# Design review: a minibinder against a HicB-like antitoxin

The starting design is a 73-residue minibinder that sits on its target through two helices and the loop leading into the first. The target is a HicB-like antitoxin domain-containing protein from the Terrabacteria group.

Target sequence: MKLVYPAIFYTADEAFAVVVPDLPGCVSGGATLPEAIAMGEDAASGWVLGELEDGKAAPPASRIEDTHPDPEMGEGFVSLLSLDMDAYAAKYGSKSIRKNLTIPAWLNTFAEKKRQYEP

Starting binder: MKKGQRAVKVFVKNFKPSMVRFFAAFFDASNIEVEPDPDNPNIIYVYIETKEYERLKRILKKLNIKFIDLDEQ

Co-folded model of the target and the binder:
Amino acid sequence: MKLVYPAIFYTADEAFAVVVPDLPGCVSGGATLPEAIAMGEDAASGWVLGELEDGKAAPPASRIEDTHPDPEMGEGFVSLLSLDMDAYAAKYGSKSIRKNLTIPAWLNTFAEKKRQYEP
Amino acid sequence: MKKGQRAVKVFVKNFKPSMVRFFAAFFDASNIEVEPDPDNPNIIYVYIETKEYERLKRILKKLNIKFIDLDEQ
Repeated sequence: MKLVYPAIFYTADEAFAVVVPDLPGCVSGGATLPEAIAMGEDAASGWVLGELEDGKAAPPASRIEDTHPDPEMGEGFVSLLSLDMDAYAAKYGSKSIRKNLTIPAWLNTFAEKKRQYEP
Repeated sequence: MKKGQRAVKVFVKNFKPSMVRFFAAFFDASNIEVEPDPDNPNIIYVYIETKEYERLKRILKKLNIKFIDLDEQ
């Protein structure tokens, strides 16, 4: 299951704040734009996973053209976050968490996508 | 918490360390500290210099993030 949400990126001197308006209270950020995108996608995926594990549906996405930065929060721009919920749930879902807890030592392949441990 | 700071309890949905970066985009690191509640992942404590407190409140209100001013009488 793949989802797309518009996100507002508020810019500052050396950081980006990320807000996902369709996911209430979903905020994140990063010191660089690549980090802010990655952290925004992680935060949104975690937010949605929590809803799905509670038996709720993922909220509908607004159209990008209807999403705007709040000028009172500062300058910003809008982009899209792409969520791969099957991959995220396999890594961080209740089934994935239980699987990790029953394997005493994860292998140490460590591309970031493998996050063995949580290790 | 430092003298001259206000303490704010903020309600979040499962704290992630990247949420600290959110605050870093709006506030100088010398003016703000963020501490997650060790027992409740839905709570963080924000310690903010008094001169920045009204701006913090405006941001949280605009984002519909619930908070409690721990120093208000």

Every structure here is computed, and every verdict on binding is a prediction drawn from the modeled interface, not a measurement.

The binder's first helix lays Phe22, Ala25 and Phe26 across the target's strands around Ala17, with binder Lys16, Ser18 and Arg21 making polar contacts nearby. From the second helix, Leu63 meets target Val19 and Met73, and Lys62 pairs with target Asp70 and Glu72. In the loop, binder Lys13 reaches target Trp47 and Glu51. This design is the first reference, meaning the best so far, on which a mutation is made and against which it is judged.

## Round 1: proline 17 to glutamate

Binder Pro17, in the first helix, has no lasting contact with the target. The mutation is expected to leave binding as it is. Glu17 finds no partner either, and although binder Lys16 now rests against target Asp42, the reference stays.

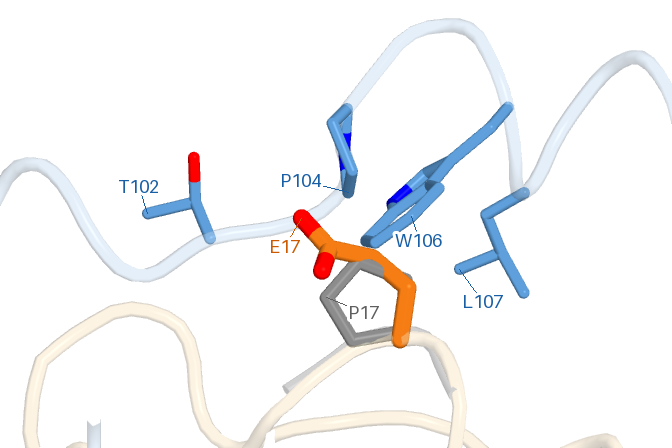
Proline 17 to glutamate near target Thr102, Pro104, Trp106 and Leu107, with the old side chain gray, the new one orange and target residues blue. Here and below, any dashes link polar atoms that lie close in one sampled model; the discussion ignores those that don't recur across predictions.

## Round 2: arginine 21 to serine

Binder Arg21, in the first helix, lies over target Gly29 and Gly30 and forms a salt bridge with Glu35. Modeling suggests that with serine the binder retains its affinity. Ser21 keeps only the Gly29 contact, so the salt bridge appears dispensable here. The mutation is not carried forward.

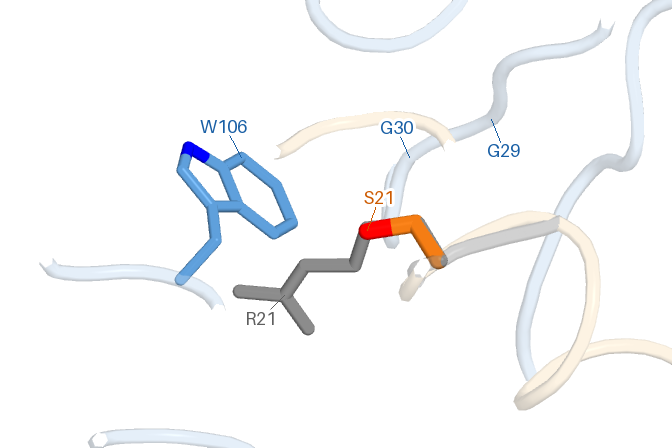
Arginine 21 to serine, beside target Gly29, Gly30 and Trp106.

## Round 3: arginine 21 to glycine

Glycine removes the whole side chain that reaches target Gly29, Gly30 and Glu35. This binder is predicted to match the reference. Gly21 only grazes target Ser28, Gly29, Trp106 and Leu107, and binder Ser18 loses its hydrogen bond to Ser28. These polar contacts may be worth little because water can replace them. Arg21 stays.

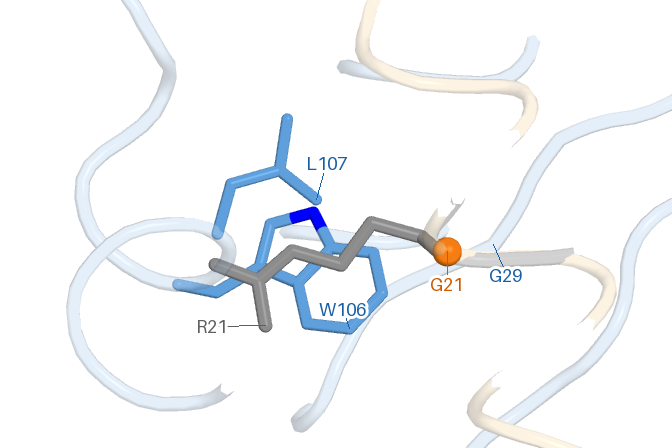
Arginine 21 to glycine, with target Gly29, Trp106 and Leu107.

## Round 4: serine 18 to leucine

Binder Ser18, in the first helix, hydrogen-bonds to target Ser28, makes a backbone bond with Gly29 and touches Met39. Predicted affinity with leucine is unaltered. The binder moves, Leu18 leans on target Glu35 and Met39, and binder Ile65 reaches target Val27. New packing plausibly offsets the lost hydrogen bonds, and the reference stands.

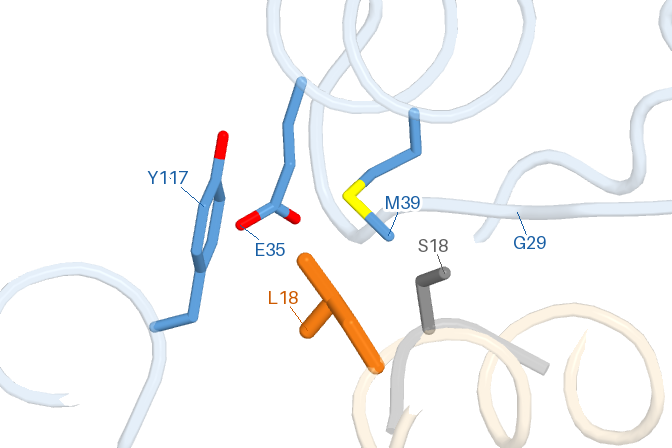
Serine 18 to leucine, among target Gly29, Glu35, Met39 and Tyr117.

## Round 5: asparagine 14 to valine

Binder Asn14 sits in the loop before the first helix, without a regular target partner. In the model, valine seems favorable to binding. The binder resettles and Val14 brushes target Gly46. A nonpolar side chain may suit this spot next to target Trp47, though so light a contact hardly explains the gain. Val14 enters the reference.

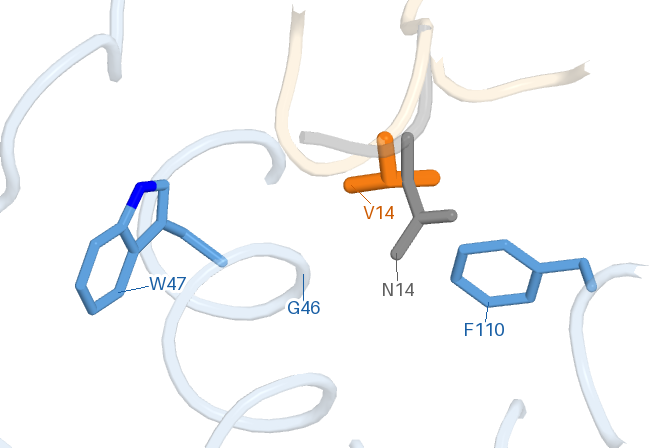
Asparagine 14 to valine, near target Gly46, Trp47 and Phe110.

## Round 6: phenylalanine 15 to serine

Binder Phe15, in the same loop, makes no consistent contact with the target. Serine is expected to improve binding, and is carried forward with Val14.

Ser15 also stays off the target, but the binder repositions: its Val14 now meets target Cys26 and its Met19 meets target Val27. Binder Lys16 gives up its salt bridge to target Asp42 and its contact with Ala43, while binder Lys13 loses its packing against target Glu51. The benefit is probably indirect, with removal of the ring letting nearby nonpolar residues seat better.

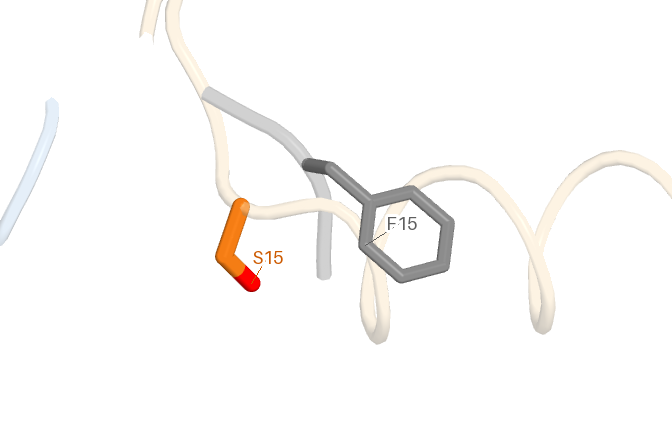
Phenylalanine 15 to serine, with no target residue close enough to show.

## Round 7: proline 17 to glutamate

Binder Pro17 still lacks a target partner, but now follows Val14 and Ser15. The glutamate variant is predicted to outbind the reference, and replaces it. The binder's placement changes, yet Glu17 forms no persistent contact, so contacts do not explain the result. Glutamate generally suits the start of a helix and may help the altered loop settle. The same mutation is neutral in round 1, which suggests that its value depends on its neighbors.

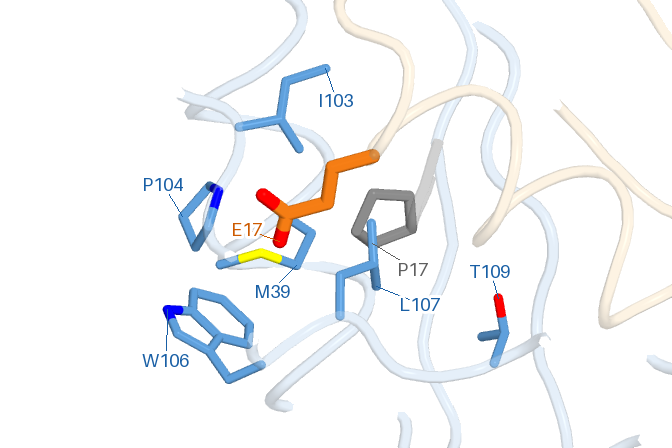
Proline 17 to glutamate, near target Met39, Ile103, Pro104, Trp106 and Leu107.

## Round 8: phenylalanine 22 to asparagine

Binder Phe22, in the first helix, rests its ring on target Ala17, Val27 and Ser28. Predicted affinity with asparagine is severely compromised. The binder adopts a different pose, in which Asn22 hydrogen-bonds to target Ser28 and Asp42 and touches Ala43. A short polar side chain probably cannot cover the nonpolar patch that the ring occupies. Phe22 stays.

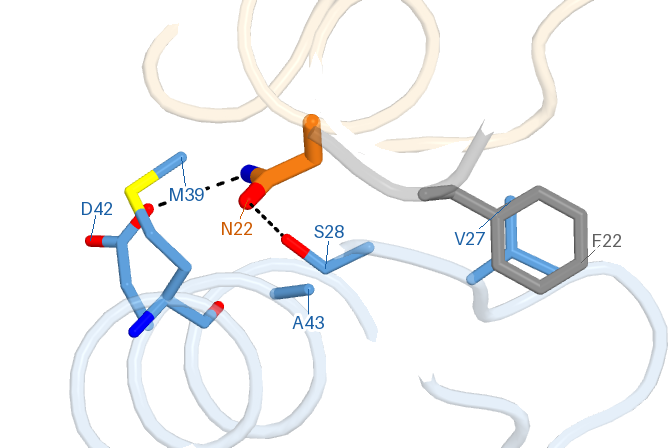
Phenylalanine 22 to asparagine, with target Val27, Ser28, Asp42 and Ala43.

## Round 9: phenylalanine 22 to glutamine

A longer amide now replaces the ring over target Ala17, Val27 and Ser28. In the model, glutamine seems strongly unfavorable to binding. Gln22 keeps Val27 and Ser28 and hydrogen-bonds to the backbone of target Val18, but loses Ala17. Binder Lys62 and Ile65 gain packing against target Asp70 and Val27, respectively. These additions apparently cannot repay the loss of buried aromatic surface, and the mutation is dropped.

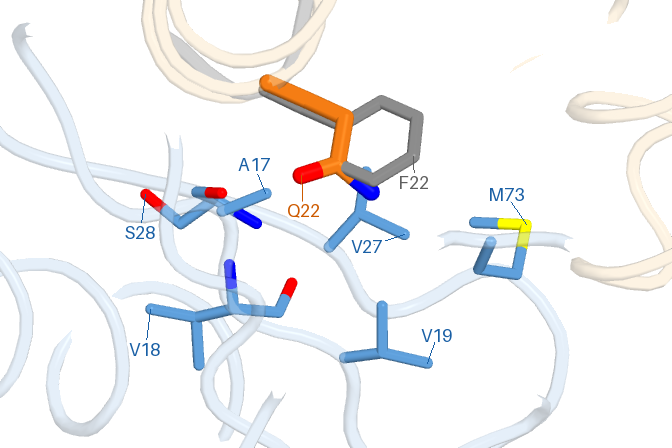
Phenylalanine 22 to glutamine, over target Ala17, Val18, Val27 and Ser28.

## Round 10: valine 34 to alanine

Binder Val34, in the second strand, has no sustained contact with the target. Alanine is expected to weaken binding, so valine stays. Ala34 has no partner either, though the binder moves and its Val20 meets target Leu107. The contacts leave the loss unexplained. Valine favors strands more than alanine does, so it may support the binder's own fold.

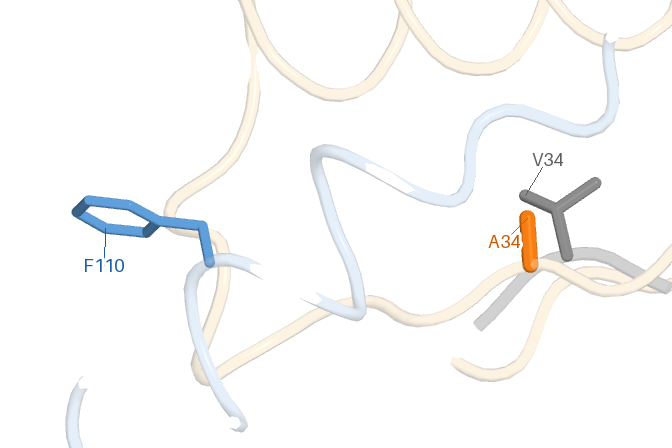
Valine 34 to alanine, with target Phe110.

## Round 11: lysine 13 to tryptophan

In the loop, binder Lys13 lies against target Trp47 and forms a salt bridge with Glu51. The tryptophan variant is predicted to underperform the reference, and is set aside.

Trp13 loses both partners and merely skims target Gly25. As the binder moves, its Val14, Ser18 and Arg21 release target Cys26, Ser28 and Glu35, respectively. Arg21 instead meets target Gly30 and Ala31, and binder Leu63 makes a backbone hydrogen bond with Gly25. Lysine likely fits because it offers a slender hydrocarbon chain to the target's ring and a positive charge to its acid.

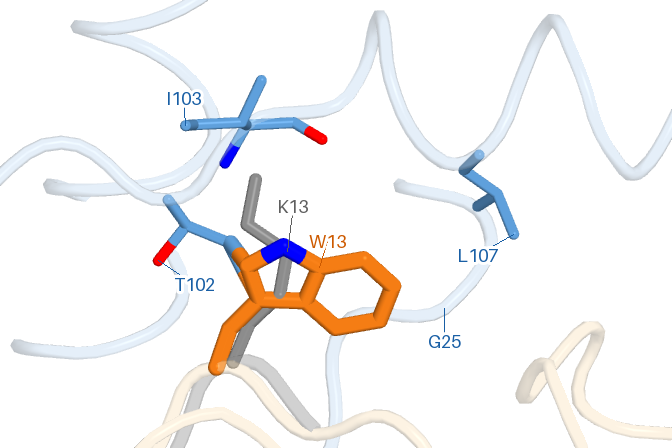
Lysine 13 to tryptophan, near target Gly25, Thr102, Ile103 and Leu107.

## Round 12: serine 18 to proline

In the current reference, binder Ser18 simply rests against target Ser28. Modeling suggests that the binder keeps its affinity with proline. Pro18 touches target Ser28 and Ala43 in an adjusted pose. Binder Val14 trades target Cys26 for Gly46, and binder Arg21 gains a contact with Ser28 and a hydrogen bond to the backbone of target Gly29. Proline is probably tolerated because it falls early in the helix. The reference is unchanged.

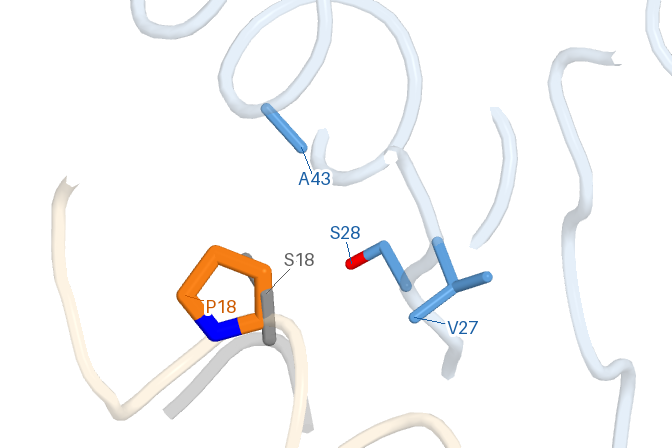
Serine 18 to proline, beside target Val27, Ser28 and Ala43.

## Round 13: proline 41 to aspartate

Binder Pro41 is a loop residue with no regular hold on the target. The aspartate variant is predicted to match the reference. Asp41 gains no partner, which likely explains why the added charge matters little. Pro41 stays.

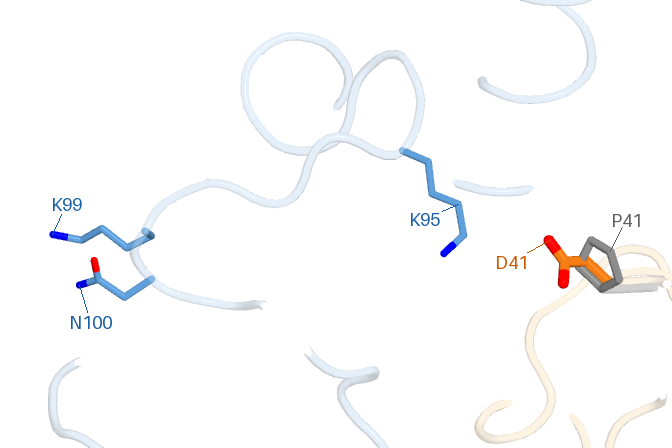
Proline 41 to aspartate, with target Lys95, Lys99 and Asn100.

## Round 14: phenylalanine 22 to glutamate

This mutation puts an acid where the binder's ring meets target Ala17, Val27 and Ser28. Computed affinity is sharply reduced. Glu22 touches all three and hydrogen-bonds to the backbone of target Val18, while a change in pose brings binder Leu63 to Val27. Keeping the same neighbors is evidently not enough, probably because burying a charge against nonpolar surface is costly. The reference keeps Phe22.

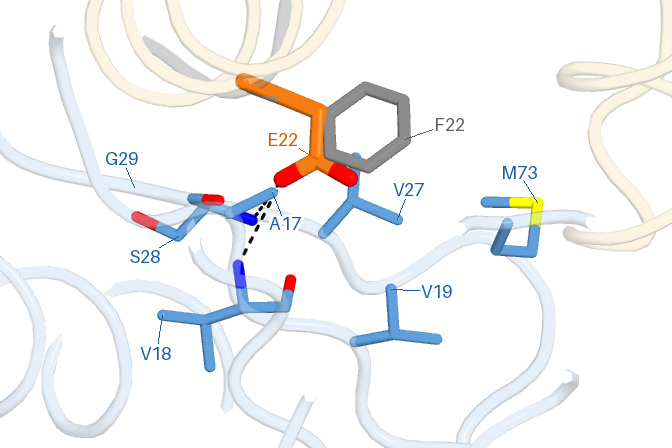
Phenylalanine 22 to glutamate, over target Ala17, Val18, Val27 and Ser28.

## Round 15: lysine 62 to tryptophan

Binder Lys62, in the second helix, forms salt bridges with target Asp70 and Glu72 and lies along Glu72 and Met73. Modeled in the reference, tryptophan seems unfavorable to binding. Trp62 keeps the packing but neither salt bridge, and as the binder moves, its Phe26 leaves target Tyr10. A bulky, largely nonpolar ring probably suits this acidic edge poorly. Lys62 stays.

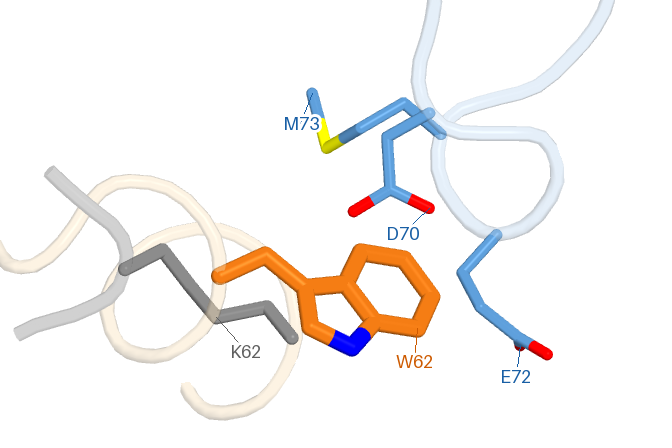
Lysine 62 to tryptophan, beside target Asp70, Glu72 and Met73.

## Round 16: lysine 62 to histidine

A smaller ring now replaces the lysine that engages target Asp70, Glu72 and Met73. Histidine is expected to leave binding about the same. His62 hydrogen-bonds to Glu72 and touches Met73, while binder Phe22 and Ala25 pick up target Met73 and Ala15, respectively. A compact hydrogen-bond donor, perhaps helped by that extra packing, appears able to stand in for the salt bridges. The reference stands.

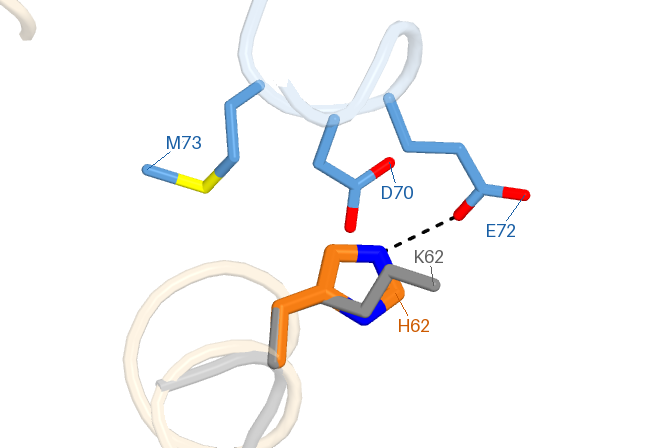
Lysine 62 to histidine, beside target Asp70, Glu72 and Met73.

## Round 17: glutamate 33 to aspartate

Binder Glu33, in the second strand, has no settled target partner. Modeling suggests that affinity is retained with aspartate. Asp33 likewise stays unengaged, though binder Ala25 and Lys62 gain packing against target Ala15 and Asp70, respectively. Shortening an acid outside the interface presumably disturbs little, and Glu33 is kept.

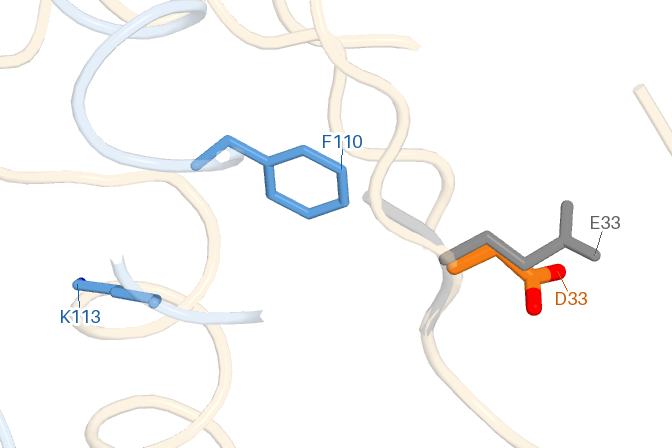
Glutamate 33 to aspartate, with target Phe110 and Lys113.

## Asparagine 14 to valine, phenylalanine 15 to serine and proline 17 to glutamate together

The best design is the reference from round 7, which carries these three mutations and is predicted to bind far better than the start.

Final binder: MKKGQRAVKVFVKVSKESMVRFFAAFFDASNIEVEPDPDNPNIIYVYIETKEYERLKRILKKLNIKFIDLDEQ

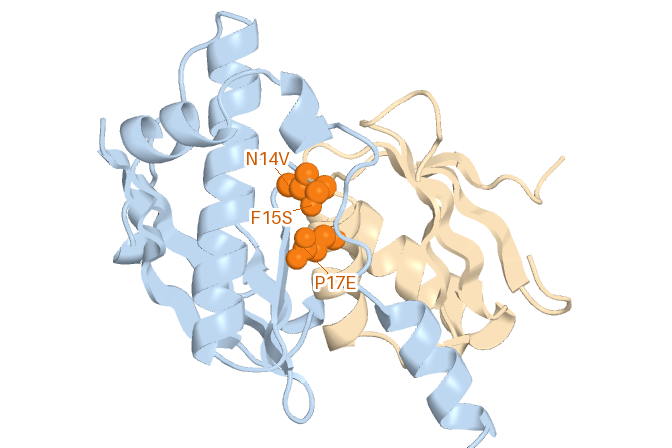
The final complex, with the target pale blue, the binder pale orange and the side chains that differ from the start as orange spheres.

## What this target wants from a binder

Above all, the predictions favor nonpolar cover for target Ala17, Val19, Val27 and Met73. Binder position 22 appears to need a large hydrophobic side chain such as phenylalanine, since asparagine, glutamine and glutamate all bring large predicted losses despite new hydrogen bonds. Binder Met19, Ala25, Phe26, Ile59 and Leu63 complete this surface, although no mutation tests them.

At the edges, the predictions favor lysine at binder position 13, facing target Trp47 and Glu51, and lysine or histidine at position 62, facing target Glu72. Tryptophan is disfavored at both, as is trimming binder Val34 to alanine. Binder positions 18 and 21 tolerate the replacements tried, with 21 tested only in the starting design.

Where the binder's loop enters its first helix, the predictions favor Val14 against target Cys26, a small Ser15 and, with those two in place, Glu17. Only Val14 holds a target contact, so this stretch probably helps by setting how the rest of the binder sits.